# Redesigning a minibinder against a LAGLIDADG domain protein

The target is a homing endonuclease LAGLIDADG domain-containing protein from a Chloroflexota bacterium.

Target sequence: MASSAVDVSAVGTSLWPWLTERRRRQFEAAVGAICPFELDVDEDDSKWWAAGLFDAEGSVSLSSHRTHQGYFIGEAAVTQGSPGGLPTELTRFQEAIGGAGRIYGPFVQKAARLSIYRWKAHRLQDLCALAGVLRPRLSATKGERLDGALAVLSAQPRLPRGNPAWGAYKTHCINGHEYATARIRRYVSRGANTPARDSHQCLECMRERARARRWRIGDGAEDRPG

The site combines a helical surface with neighboring loops, and is approached by a 93-residue minibinder.

Starting binder sequence: SNRGEVMALVGLAAGRAARTAADLELVVARFENPDFVPDISLTVRTERDADGRPVRVVSARVVDVRDADGRPLPDVDVSEEIVYYPADAARRR

Modelled complex:
Amino acid sequence: MASSAVDVSAVGTSLWPWLTERRRRQFEAAVGAICPFELDVDEDDSKWWAAGLFDAEGSVSLSSHRTHQGYFIGEAAVTQGSPGGLPTELTRFQEAIGGAGRIYGPFVQKAARLSIYRWKAHRLQDLCALAGVLRPRLSATKGERLDGALAVLSAQPRLPRGNPAWGAYKTHCINGHEYATARIRRYVSRGANTPARDSHQCLECMRERARARRWRIGDGAEDRPG
Amino acid sequence: SNRGEVMALVGLAAGRAARTAADLELVVARFENPDFVPDISLTVRTERDADGRPVRVVSARVVDVRDADGRPLPDVDVSEEIVYYPADAARRR
Repeated sequence: MASSAVDVSAVGTSLWPWLTERRRRQFEAAVGAICPFELDVDEDDSKWWAAGLFDAEGSVSLSSHRTHQGYFIGEAAVTQGSPGGLPTELTRFQEAIGGAGRIYGPFVQKAARLSIYRWKAHRLQDLCALAGVLRPRLSATKGERLDGALAVLSAQPRLPRGNPAWGAYKTHCINGHEYATARIRRYVSRGANTPARDSHQCLECMRERARARRWRIGDGAEDRPG
Repeated sequence: SNRGEVMALVGLAAGRAARTAADLELVVARFENPDFVPDISLTVRTERDADGRPVRVVSARVVDVRDADGRPLPDVDVSEEIVYYPADAARRR
């Protein structure tokens, strides 16, 4: 083990492109020198780096659509905090997977000293792009979760774009009442200057709104006229 | 996060080991500087399948020796056994 100082220098050089700015400053302070380092980033290194980051901090979720039984929504996400501006980790991650997905933020939290940023992918196309790059490099646990989500999303029916076809597959109201069992009131929409359109209203939702209005009125201290 | 940064470096090391078909040992020595938090001791041991792809990458260690006030903390071992099964996609063909 007589080569610790040489080993530190070699590892520092090899890892420099992948260190955060904070870690770079810490390393320079400890070594007492500025690392004169401009390496071309290997594309394969980028993909393995991104897979490691996703293994640790990535999430894959699959949720049932509220109003369309049997239709699922998928999401993959990576969240990072930053003291100032878009975190390099997220742009590096996004580049590694071919630019797929979108980065959202900043989200300012009243107690946080950092802004929060999230890379997200919702569309099947973006999730497939993510998997095409990362799946061969992910751990078994994360990889199986991604596989499971994609299997569900790719097997589900492709619904036509447009309001009428989407509405025809609706099985629940926005508040979760099942149309097969809930009473549905049909009514003509108001648009005095437009053709009448059939509309549907869940009577259970109407009942709940009427109850909620009664509770507010009965709680006069909370009722504000403004 | 520290864990996310370490695991990204472990992934990088696994990829380099897979390309060379050799074990890779990367060591970041602990720095004895009171203004510096020593970060990473990375040792990568790789088991491979018949095609040379990594199926197991063993361990990294983060040495986080100081808190925000500069007091020493116990070393944090984030050694994880990472199991890669990239062949699952190929089998589904």

On the target, an acidic cluster (Asp42, Asp44, Asp45) leads into a hydrophobic stretch (Trp48, Trp49, Leu53, Ala56), followed by Glu57. The binder's first helix lies along this surface, while its C-terminal region meets the target segment from Arg135 to Ala140. All structures and outcomes here come from comparing computed models of the interface, not from measurement.

## The first helix and the acidic cluster

The first mutant combines S1N, E5S, R19V and Y84Q, and is strongly disfavored by the calculation relative to the starting design. Originally, binder Ser1 hydrogen-bonds to target Glu57, Glu5 pairs with target Arg23, Arg19 bridges the acidic cluster, and Tyr84 rests against target Leu138. The mutant cannot be placed reliably, and no single replacement can be blamed.

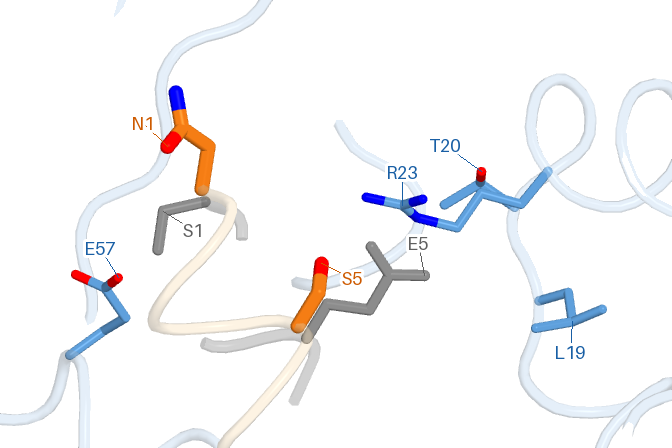
E5S and S1N near target Leu19, Thr20, Arg23 and Glu57, with old side chains gray, new ones orange and target residues blue. These views use one predicted model apiece and draw its polar contacts as dashes; the text counts only contacts that most of the models share.

G15R is predicted to diminish binding sharply. Gly15, in the binder's first helix, only grazes target Trp48, and the arginine version yields no dependable complex. A long, charged side chain may be hard to accommodate there.

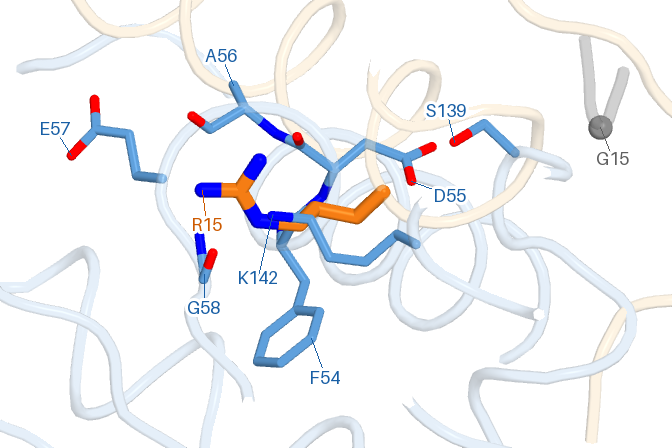
G15R laid onto the earlier pose, with target Phe54 to Gly58, Ser139 and Lys142.

With R19Q, the modelled interaction gets much weaker. Binder Arg19 forms salt bridges with target Asp42, Asp44 and Asp45, whereas the mutant's placement is uncertain. Glutamine can donate hydrogen bonds but is neutral, which suggests that the cluster needs a positive partner.

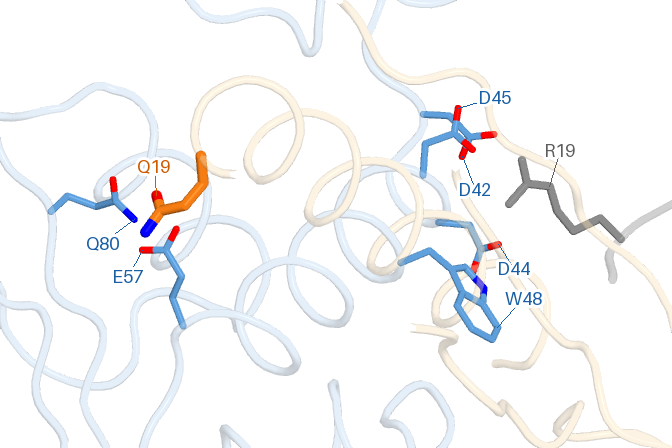
R19Q laid onto the earlier pose, with target residues including Asp42, Asp44 and Asp45.

## The second strand and the helix face at target Trp48

The D39W mutant is expected to be a stronger binder, and becomes the current lead. Neither aspartate nor tryptophan at this second-strand position holds a lasting contact with the target, so the contacts leave the gain unexplained.

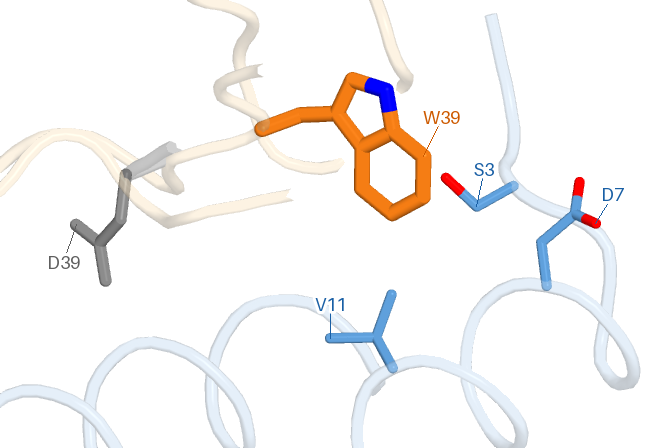
D39W, with the old binder laid onto the new pose, and target Ser3, Asp7 and Val11.

Adding G11N, R16H, A18L and P34A is predicted to diminish binding greatly, leaving no trustworthy pose. In the current lead, Gly11 skims target Trp48, Trp49 and Gly52, while Arg16 pairs with target Asp45 and hydrogen-bonds to target Ser14. Binder Ala18 and Pro34 make no persistent contact. Crowding at position 11 and lost charge at 16 are plausible causes, but neither is isolated.

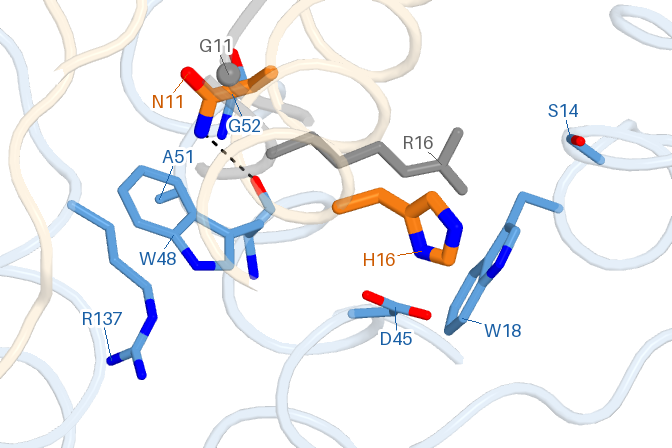
G11N and R16H, with target residues including Ser14, Asp45, Trp48 and Gly52.

G15F is disfavored by the calculation. Phenylalanine packs against target Trp48, which glycine hardly reaches, but the binder shifts: Val83 gains a backbone hydrogen bond with target Ala140, and Glu5 loses its packing against target Arg23. Taken with G15R, this suggests that bulk here disturbs the seating of the helix.

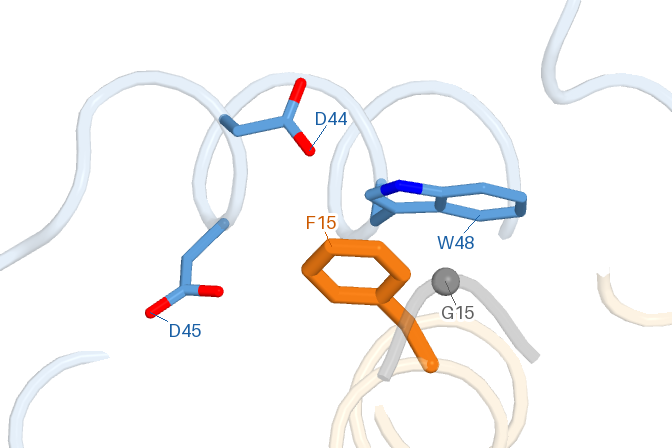
G15F beside target Asp44, Asp45 and Trp48.

## Peripheral positions and the start of the first helix

Y85T is predicted to boost binding greatly, and joins D39W in the current lead. Neither residue at this loop position touches the target steadily in this comparison. The binder shifts, however, so that Ile82 packs against target Ser139 and Val83 makes a backbone hydrogen bond with target Ala140. The benefit may therefore be indirect, and it comes despite binder Glu5 approaching the like-charged target Glu89.

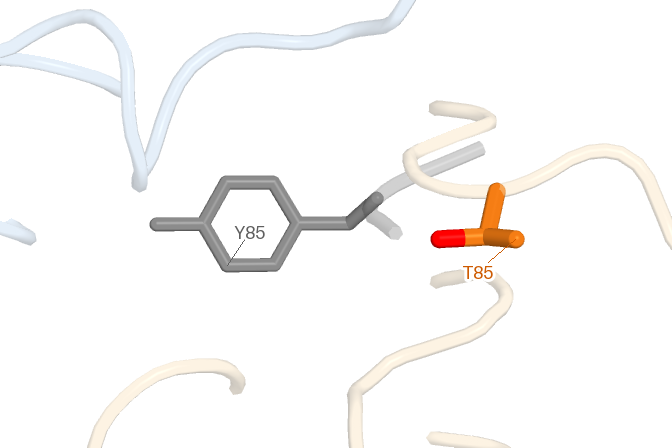
Y85T, with the old binder laid onto the new pose and no target residue close enough to draw.

The R30H mutant is expected to be a weaker binder. Histidine in the first strand rests against target Met1, where arginine has no regular partner. That added contact does not account for the decline.

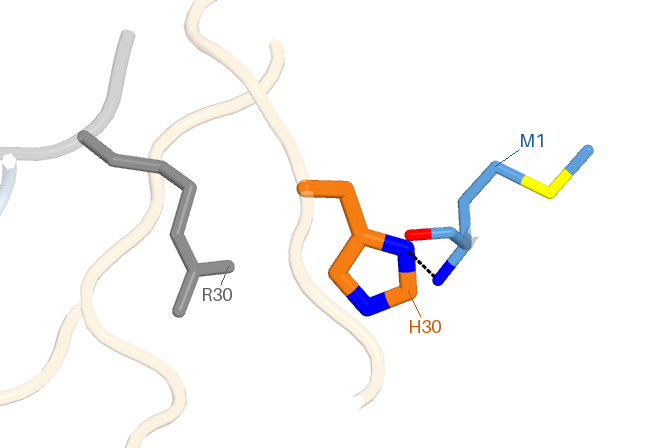
R30H and target Met1, with the old binder laid onto the new pose.

When G4H, A8Y, G15V and R16K are combined, the modelled interaction gets far weaker, with no reliable arrangement. In the current lead, the Gly4 backbone hydrogen-bonds to target Glu57, Ala8 fits against target Trp49 and Leu53, and Gly15 brushes target Asp44 and Trp48. Lysine keeps the charge that Arg16 offers target Asp45, so crowding by the three enlarged side chains seems the likelier cause.

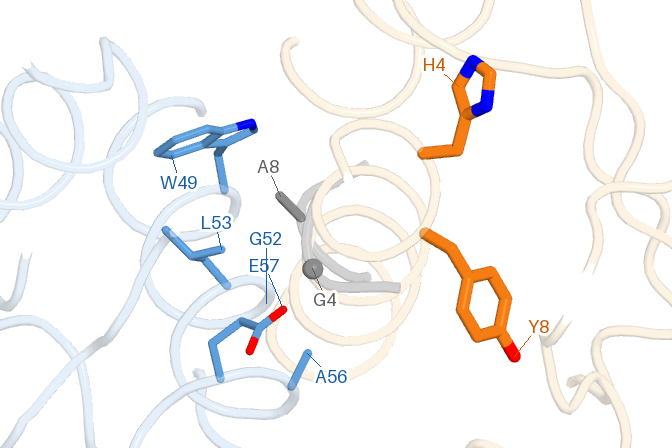
A8Y and G4H laid onto the earlier pose, with target Trp49, Gly52, Leu53, Ala56 and Glu57.

## The target segment from Arg135 to Ala140

Together, A22D, L26R, P38V and Y84Q are favored by the calculation, and all four enter the current lead. Fourth-strand Tyr84 lies against target Trp48 and Arg137 to Ser139; in the mutant's different pose, Gln84 hydrogen-bonds to the backbone of target Pro136 and Leu138. An amide suits exposed loop backbone, but cannot take sole credit here. Binder positions 22 and 26 lack stable contacts before and after, and Val38 loses proline's faint contact with target Arg23.

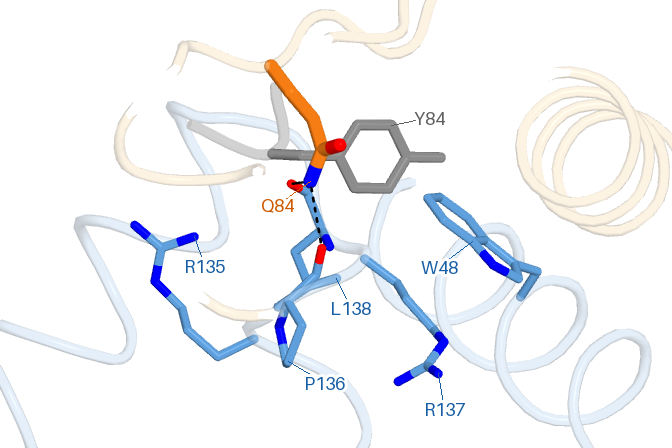
Y84Q, with the old binder laid onto the new pose, and target Trp48 and Arg135 to Leu138.

The mutant carrying G4A, R16A, V83E and D88M is expected to be a much weaker binder, and has no convincing pose. It removes the charges behind two salt bridges, Arg16 to target Asp45 and Asp88 to target Arg135. It also alters Gly4 and Val83, whose backbones bond to target Glu57 and Ala140, respectively. These effects cannot be separated.

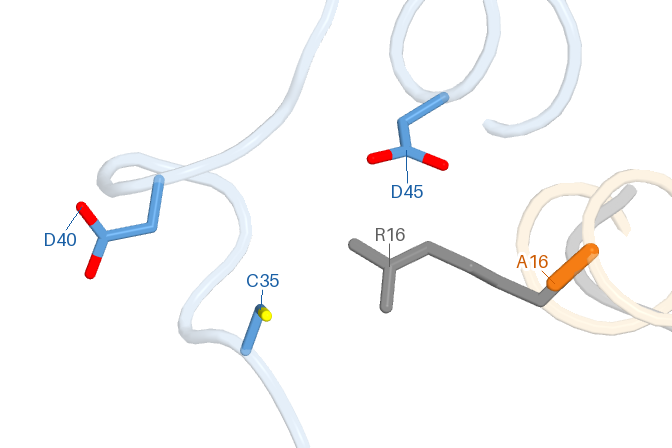
R16A laid onto the earlier pose, with target Cys35, Asp40 and Asp45.

R92K, in the binder's second helix, is predicted to diminish binding. Arginine lies against target Trp48 and Pro136 and hydrogen-bonds to the latter's backbone; lysine contacts target Arg137 instead. The binder shifts and gains some packing, but loses the contacts of Ile82, Val83 and Gln84 with target Ser139, Ala140 and Pro136. Since charge is conserved, arginine's broad guanidinium group probably matters.

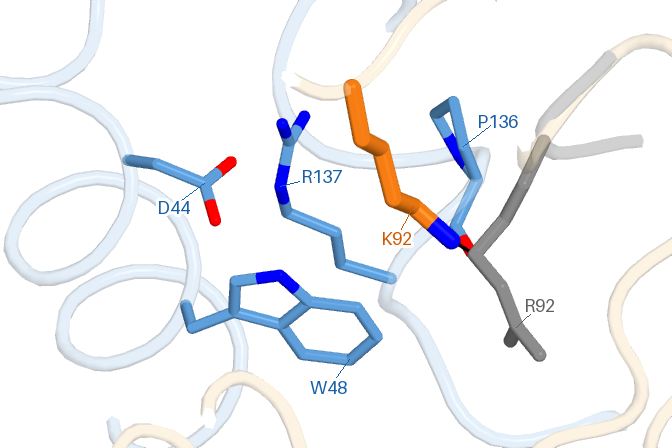
R92K, with the old binder laid onto the new pose, and target Asp44, Trp48, Pro136 and Arg137.

## The first strand and the first helix's nonpolar contacts

With R26E, the modelled interaction gets weaker. Neither first-strand side chain engages the target consistently, yet the pose shifts: Arg3 loses its packing with target Ala56, and Ile82 and Val83 lose their contacts with target Ser139 and Ala140. The charge reversal may act at a distance on this acidic site.

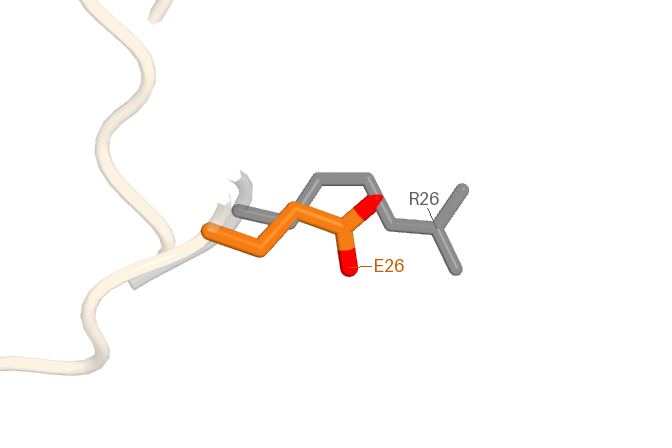
R26E, with the old binder laid onto the new pose and no target residue within drawing range.

M7G is disfavored by the calculation. Binder Met7 packs against target Ala56, whereas glycine only brushes target Gly52, Leu53 and Ala56 in a different pose. Lost nonpolar surface and a more flexible helix could both contribute.

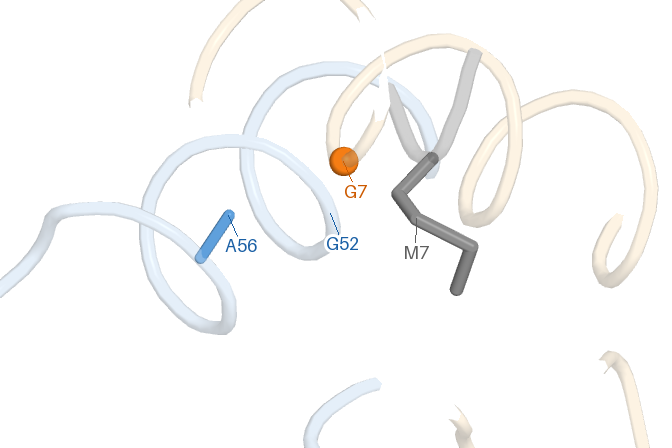
M7G beside target Gly52 and Ala56.

The combination of L12W, E25Y, N33I and R92Y is predicted to diminish binding severely, and gives no credible complex. In the current lead, Leu12 sits against target Asp45, Glu25 has no stable partner, and Asn33 grazes target Phe37. Bulk at position 12, or losing Arg92's hold on target Trp48 and Pro136, could be responsible.

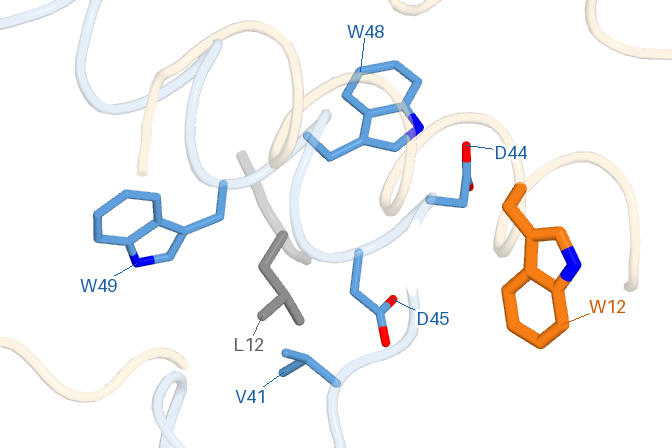
L12W laid onto the earlier pose, with target Val41, Asp44, Asp45, Trp48 and Trp49.

## The interface as a whole

The best design carries A22D, L26R, P38V, D39W, Y84Q and Y85T. Its interface is confidently modelled, and it is expected to be a far stronger binder than the starting design.

Final binder sequence: SNRGEVMALVGLAAGRAARTADDLERVVARFENPDFVVWISLTVRTERDADGRPVRVVSARVVDVRDADGRPLPDVDVSEEIVQTPADAARRR

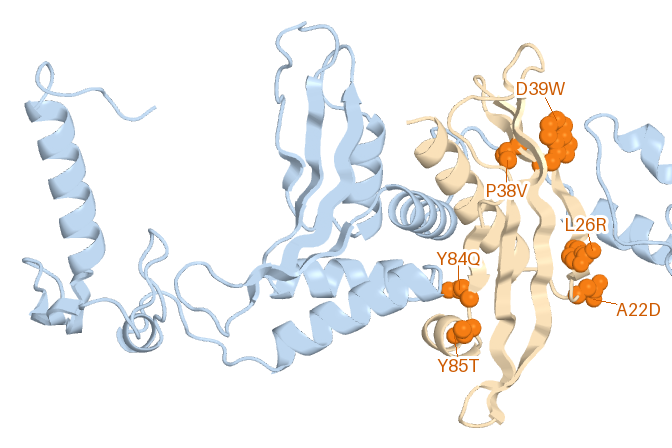
The final complex, with the target pale blue, the binder pale orange and side chains that differ from the start as orange spheres.

The predictions favor a binder that holds two regions of this target. Along the first helix, they favor Arg19 facing the acidic cluster, nonpolar Met7 against target Ala56, and glycine at position 15. Arg16 and small residues at 4, 8 and 11 also appear preferred, although that evidence comes only from combined replacements.

At the target's Arg135 to Ala140 segment, the favored design uses packing from Ile82, the backbone of Val83, the amide of Gln84 and arginine at 92. Binder Asp88 and Arg91 add salt bridges to target Arg135 and Asp147, respectively. Outside direct contact, Trp39 and Thr85 are favored, as is arginine over glutamate at 26 and over histidine at 30.

The predictions argue against neutralizing Arg19, crowding the helix's small residues, stripping the side chain from Met7, or treating lysine as equivalent to Arg92.